Biochemist: The target is a thioredoxin domain-containing protein from the Parcubacteria group, or possibly one domain of it: MTIMKIIKFTALWCADCIVMRKTWVEISETFPQLEIEEYDFDEHEDVLKNYDVKKVPLTIFLDAEGNEVLRLEGMQNKKDLMEIIEQNLK

The starting nanobody is: QVQLQESGGGLVQAGGSLRVSCAASGRTESIKTVAWFRQAPGKEREFLAAMILRRILLYGDSVRGRFTISRDYAKNSVDLQLDGLRPEDTAVYYCAADKRALIRPPEELFDYWGQGTQVTVSS

Predicted starting complex, target first:
């Protein structure tokens, strides 16, 4: 199994980020081997610059070497997100 | 059963543009990824772009900013717009499809392939 990492960017003022909280809880419970890192848009300027983060929510998928393979900007529905993870997590 | 057919290839001058189209027929409702690859003479087949779950776009690094994948609702096809073409873009362009939502679409994972369309870029 190849471990795939997700980096997500959120903010406390971000309504869409709040709506997605239950989705991320379910993802973490369904895929316990998936590494998920979260960064607050207001607190991590160096990480924001590194990933060219302009707005939230943002979800970035990394391969095992740490290369960005997919970038999803904005609100994502649970079904699509779960399907992408399930079918690409080896 | 899914059948894929590419069209739109041809000869173009360097700096020019082409649009290649991928039409799918058969039991297409199960298809979740449509991708474009190319193979130049003497080279391995190279990933260019994919449309995942009919809306999520993924691009290969070598073509970022020059090629655009899109859906043509009138033709019901997945198209690849090839802009800023160079002689090194000369290749057979292949459409591929799969039932999975693949975000790392190596060639060997795709179940369905078209026959390819030749793109030739003159200097």
């Amino acid at each position: 199994m190849t471990i795939m990492k997700i980096i997500k960017f959120t903010a406390l003022w971000c309504a869409d980020c709040i709506v997605m909280r239950k989705t991320w809880v379910e993802i973490s419970e369904t895929f316990p081997q998936l590494e998920i890192e979260e960064y607050d848009f207001d607190e991590h300027e160096d990480v924001l610059k590194n990933y060219d983060v302009k707005k939230v929510p943002l979800t970035i998928f990394l391969d095992a070497e740490g290369n960005e393979v997919l970038r999803l900007e904005g609100m994502q529905n649970k079904k699509d997100l779960m399907e992408i993870i399930e079918q690409n997590l080896k | 059963q899914v059948q894929l057919q590419e069209s739109g290839g041809g000869l173009v001058q360097a700096g020019g543009s082409l649009r290649v189209s991928c039409a799918a027929s058969g039991r297409t409702e199960s298809i979740k990824t449509v991708a474009w690859f190319r193979q130049a003479p003497g080279k391995e087949r190279e990933f260019l772009a994919a449309m995942i779950l009919r809306r999520i776009l993924l691009y290969g690094d070598s073509v970022r900013g020059r090629f655009t994948i899109s859906r043509d609702y009138a033709k019901n096809s997945v198209d690849l717009q090839l802009d800023g073409l160079r002689p090194e873009d000369t290749a057979v362009y292949y459409c591929a499809a799969d039932k999975r939502a693949l975000i790392r679409p190596p060639e060997e994972l795709f179940d369905y392939w078209g026959q390819g369309t030749q793109v030739t870029v003159s200097s």

How does it sit?

Structural biologist: The model cannot place it with confidence. All structures and outcomes here are computed predictions, untested by experiment. Numbering runs sequentially along each chain, with no antibody scheme.

Biochemist: The first step swaps a nanobody CDR3 residue, I103F. What happens?

Structural biologist: It ranks worse, so the start remains the working design. Neither has a reliable pose, leaving no contacts to explain the difference.

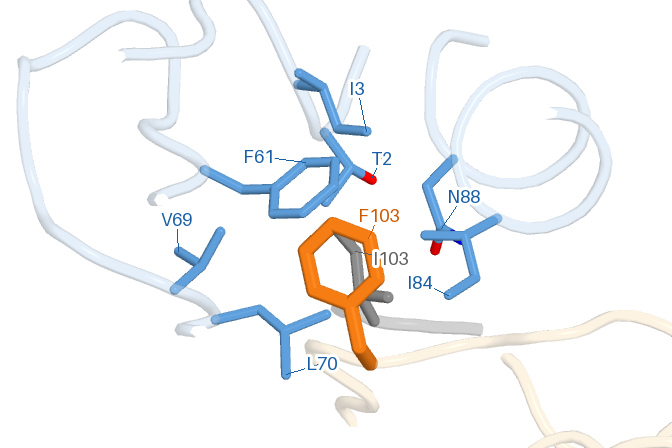
I103F near target I3, V69 and L70, with old side chains gray, new ones orange and target residues blue. Dashes in these pictures mark polar contacts in a single prediction; the text follows the consensus of the predictions, so the two can differ.

Biochemist: And I56V/L58T in CDR2?

Structural biologist: That outperforms the start in silico and becomes the working design. A pose emerges: V56 rests against target L70 and I84, while T58 hydrogen-bonds to the target's V69 backbone. Threonine offers a hydroxyl that leucine lacks, though either swap could be responsible.

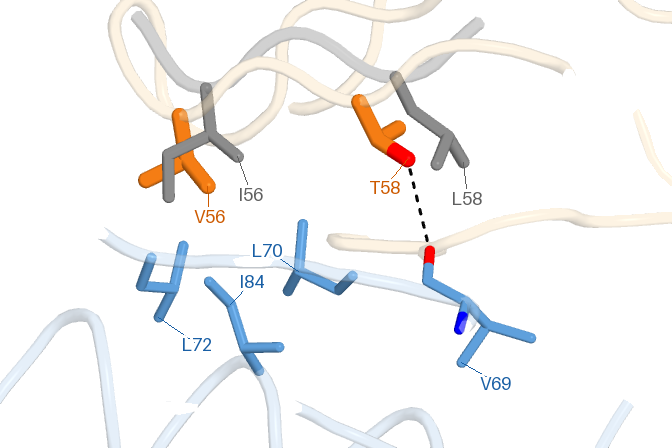
I56V/L58T with target V69, L70, L72 and I84.

Biochemist: What about K99F/A101V/P105L in CDR3?

Structural biologist: It ranks far better, and all three are kept. A101 made backbone hydrogen bonds to target Q87 and N88; valine retains the N88 bond and adds packing on I84 and Q87. Positions 99 and 105 make no lasting contact before or after. The pose also shifts: binder R55 and V56 settle against target D80 and T58 against L70, while binder K32 loses its salt bridge to E83. Valine's extra nonpolar surface plausibly helps, but no swap is isolated.

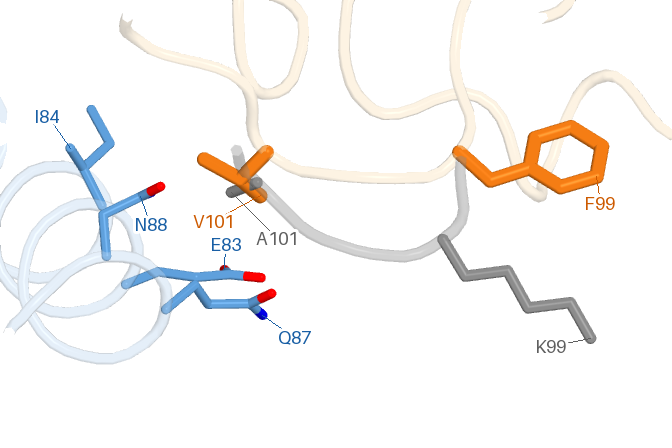
A101V and K99F with target E83, I84, Q87 and N88.

Biochemist: Then R55K in CDR2, with I103L/R104P in CDR3?

Structural biologist: Far inferior by the score. K55 keeps the salt bridge to target D80 but loses arginine's packing there. L103 touches the same target residues as isoleucine: I3, V69, L70 and N88. Proline lies against target M1 and V69 but cannot replace R104's salt bridge to D63. The binder's R64 also loses its pairing with target E73, so lost charge pairs may contribute.

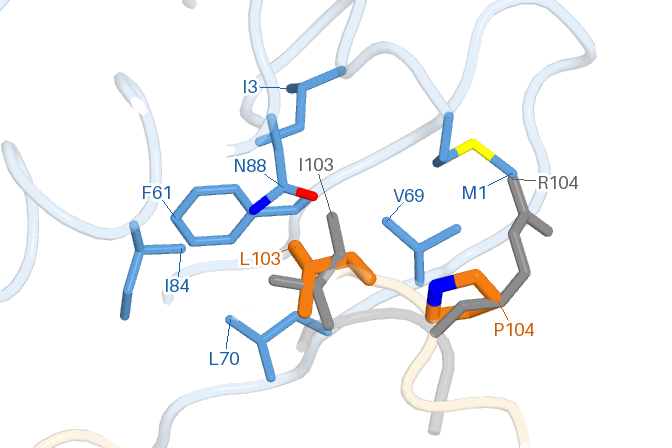
I103L/R104P with target M1, I3, V69 and L70.

Biochemist: How does R55G/V56R in CDR2 fare?

Structural biologist: It underperforms heavily in silico, with no dependable pose. Glycine removes the side chain that paired with target D80, and arginine puts a long, charged group where valine fitted against L72, D80 and I84. Either could be disruptive.

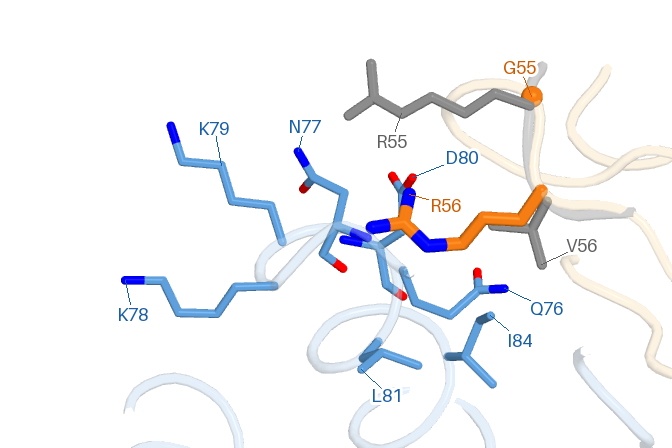
R55G/V56R laid onto the earlier pose, with target N77, D80 and I84.

Biochemist: And I52Q/T58A in the same loop?

Structural biologist: It ranks far worse, and the placement becomes uncertain. I52 lay against target I84, a nonpolar partner that probably suits glutamine less. T58 touched target L70 and hydrogen-bonded to the R71 backbone; alanine has no hydroxyl to offer.

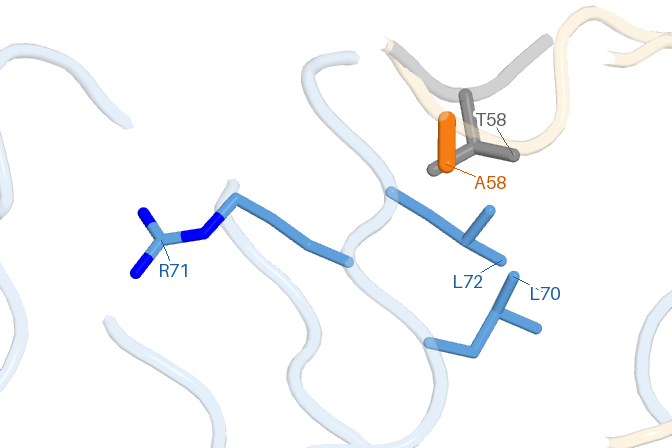
T58A laid onto the earlier pose, with target L70, R71 and L72.

Biochemist: What of K32W in CDR1, plus I52P/L53F in CDR2?

Structural biologist: By the score it is much inferior, and no clear pose survives. K32 only grazed target E83, whereas I52 contacted I84 and L53 lay against D80 and E83. Proline may distort the loop, or the aromatic rings may crowd it.

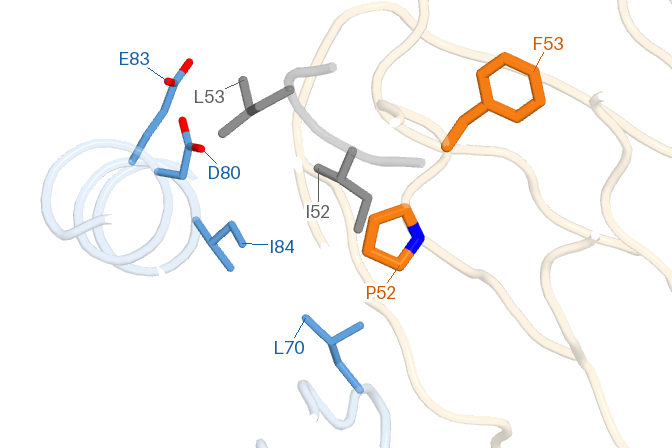
I52P/L53F with target L70, D80, E83 and I84.

Biochemist: Suppose it is K32H/L53K?

Structural biologist: That ranks far worse. Lysine might seem a natural partner for target D80 and E83, yet the model can no longer place the binder. Leucine's shape may matter more than charge here, though histidine could share the blame.

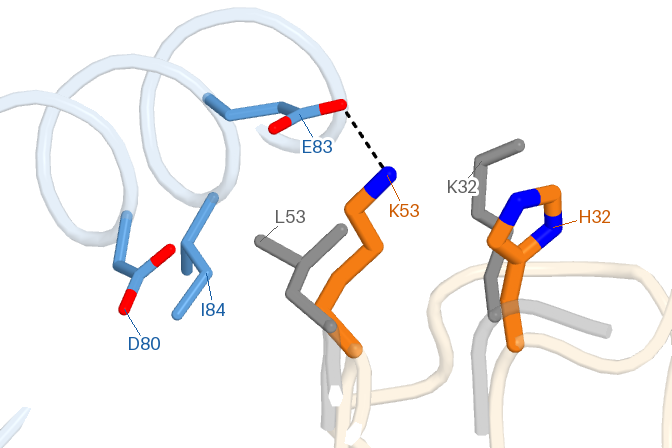
K32H/L53K with target D80, E83 and I84.

Biochemist: And V56I/L57Y in CDR2?

Structural biologist: It underperforms by a wide margin in silico, without a trustworthy pose. V56 nestled among target L72, D80 and I84, while L57 merely brushed R71 and L72. Both replacements are larger, so crowding is possible.

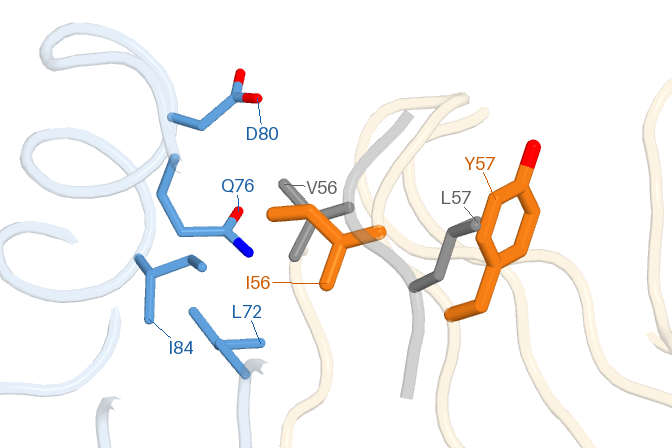
V56I/L57Y with target L72, Q76, D80 and I84.

Biochemist: How about K32F/L53F/T58E, across CDR1 and CDR2?

Structural biologist: Far inferior by the score, again with no settled placement. Rings replace the binder's lysine and leucine near target E83, and a longer, charged glutamate replaces the threonine bonded to the R71 backbone. Their effects cannot be separated.

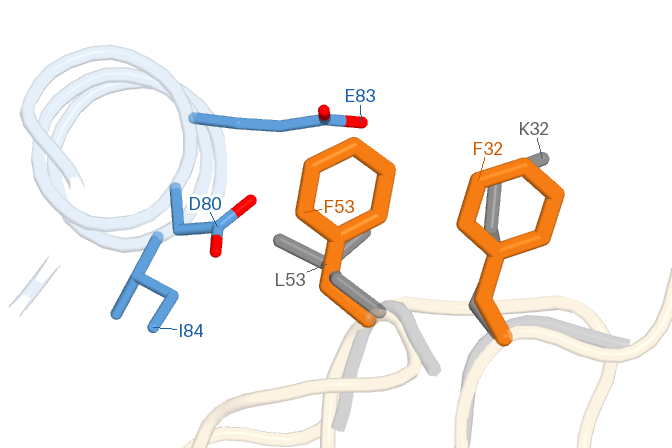
K32F/L53F laid onto the earlier pose, with target D80, E83 and I84.

Biochemist: What does L53S do alone?

Structural biologist: It ranks worse. Serine hydrogen-bonds to target E83, and binder K32 regains its salt bridge there, but leucine's packing on D80 and E83 disappears. Exposed polar contacts compete with water, which may be why they fail to compensate.

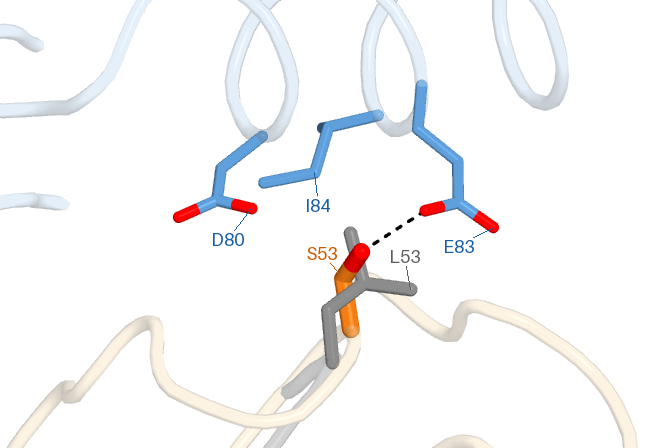
L53S with target D80, E83 and I84.

Biochemist: And L53N?

Structural biologist: It underperforms the working design severely in silico. Asparagine also trades leucine's packing for a hydrogen bond to target E83, and neighboring binder I52 loses contact with I84. These single swaps suggest that position 53 favors nonpolar packing, even beside acidic residues.

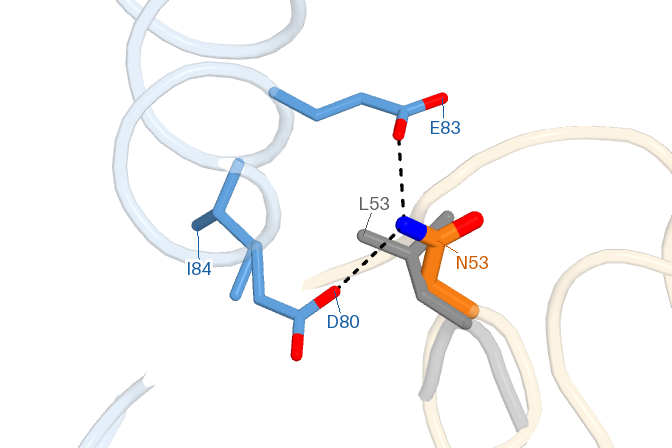
L53N with target D80, E83 and I84.

Biochemist: Next, E29S in CDR1 with L57K in CDR2?

Structural biologist: It is superior by the score and becomes the working design. Position 29 has no stable contact either way, and K57 only skims target R71 and L72, as leucine did. The contacts don't explain the gain. A more positive binder might suit the acidic residues at this site.

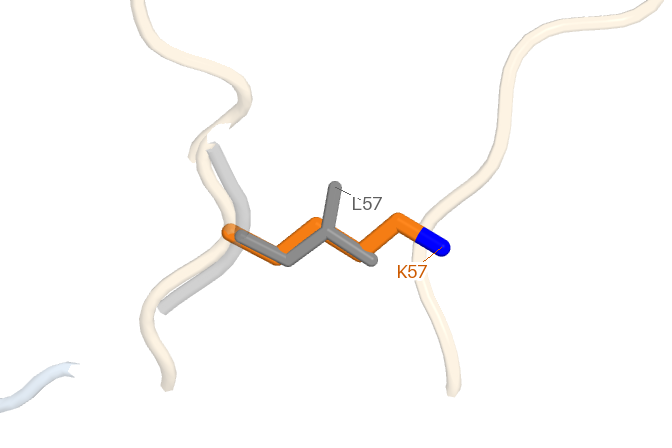
L57K, with no target residue close enough to draw.

Biochemist: What about D111A in CDR3?

Structural biologist: It ranks better and is carried forward. Neither side chain steadily touches the target, but binder I103 gains contact with target M1. The effect is presumably indirect, through loop shape or the removal of a negative charge.

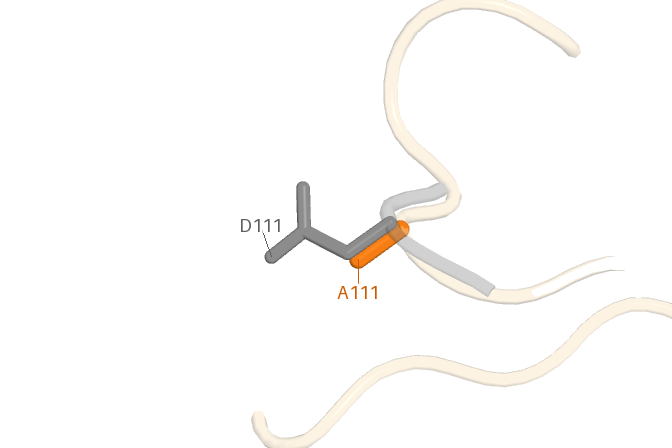
D111A, with no target residue close enough to draw.

Biochemist: And L53I/T58I in CDR2, with P106G in CDR3?

Structural biologist: It ranks far worse, and confidence in the pose is lost. Isoleucine branches differently from the leucine that met target D80 and E83, and it lacks T58's hydroxyl. P106 had no steady contact, but glycine could loosen its loop. Any of these might matter.

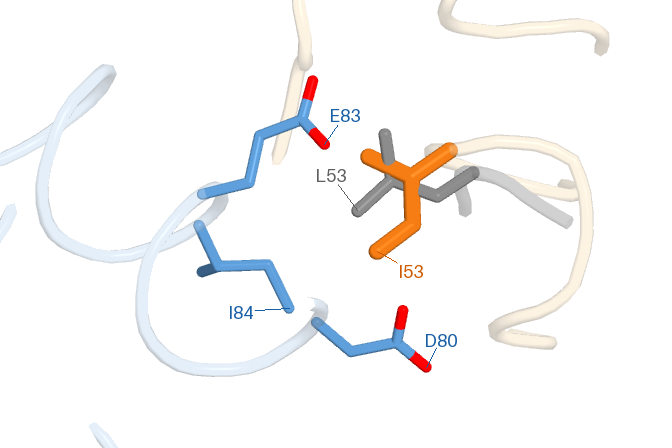
L53I with target D80, E83 and I84.

Biochemist: How does P106L/L109Y in CDR3 compare?

Structural biologist: It is about level by the score, so the working design stays. Position 106 remains out of contact, tyrosine gives up L109's faint touch on target M1, and binder R104 loses a backbone hydrogen bond to V69. These changes seem tolerated.

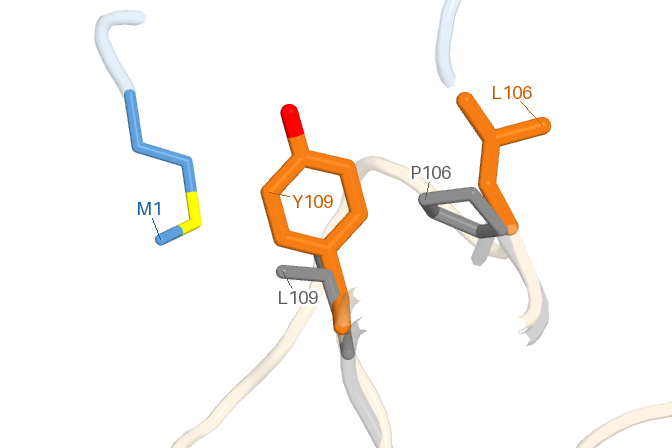
P106L/L109Y with target M1.

Biochemist: What about V56I/T58D in CDR2?

Structural biologist: It greatly underperforms in silico. I56 keeps valine's contact with target D80 but loses L72 and I84. D58 still meets L70, without threonine's bond to the R71 backbone. Binder I52 leaves L70 and I84, and R64 parts from E73. New contacts from binder K32 and V101 to target E83 and Q87 apparently cannot offset these losses.

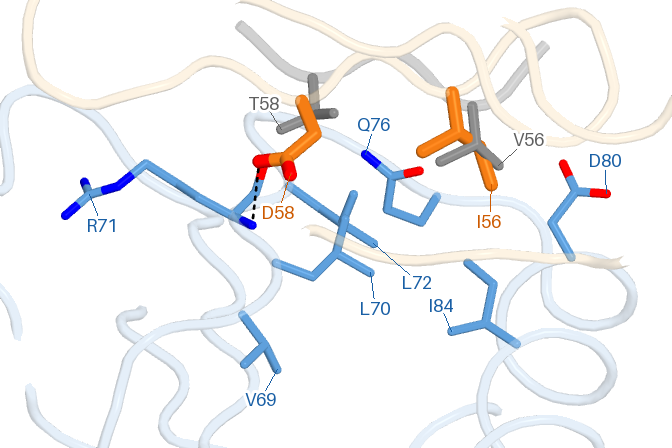
V56I/T58D with target L70, R71, L72, D80 and I84.

Biochemist: And K32R in CDR1, with D98E/P106R in CDR3?

Structural biologist: It ranks about the same and is not adopted. K32's glancing contact with target E83 goes, and none of the new side chains engages the target steadily. Binder R104 loses its packing and backbone bond with V69. Extra positive charge, then, is no guarantee of improvement.

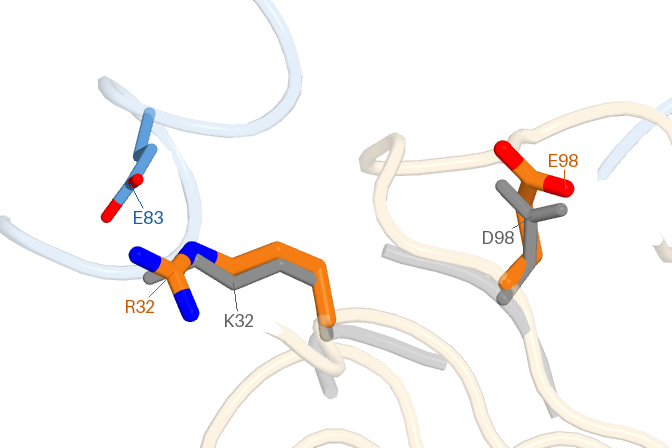
K32R/D98E with target E83.

Biochemist: Which design comes out best overall?

Structural biologist: The one carrying E29S/I56V/L57K/L58T/K99F/A101V/P105L/D111A. It ranks far better than the start and has a confidently predicted interface: QVQLQESGGGLVQAGGSLRVSCAASGRTSSIKTVAWFRQAPGKEREFLAAMILRRVKTYGDSVRGRFTISRDYAKNSVDLQLDGLRPEDTAVYYCAADFRVLIRLPEELFAYWGQGTQVTVSS

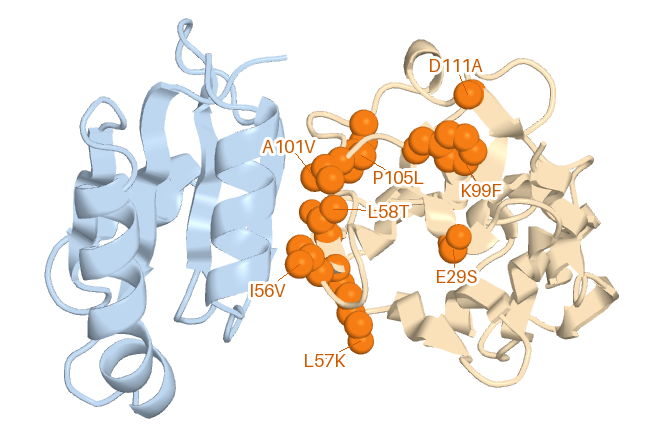
The final complex, target pale blue and binder pale orange, with side chains differing from the start as orange spheres.

Biochemist: So what does this target want from a binder?

Structural biologist: The predictions favor aliphatic side chains across its strand and helix surface. In CDR2, I52 covers target L70 and I84, L53 lies against D80 and E83, and compact V56 fits among L72, D80 and I84. T58 combines packing on L70 with a hydrogen bond to the R71 backbone. In CDR3, V101 meets target I84 and Q87 and bonds through its backbone to N88, while I103 spans M1, I3, V69, L70 and N88.

Three binder arginines supply salt bridges: R55 to target D80, R104 to D63 and framework R64 to E73, although R64 also lies near the like-charged R71.

The clearest thing to avoid is a small polar residue at binder position 53. Designs that enlarge V56, replace I52 or T58, or remove R55 or R104 also fare poorly in the predictions, though those swaps always come with others. Positions out of contact, such as 106, appear more forgiving.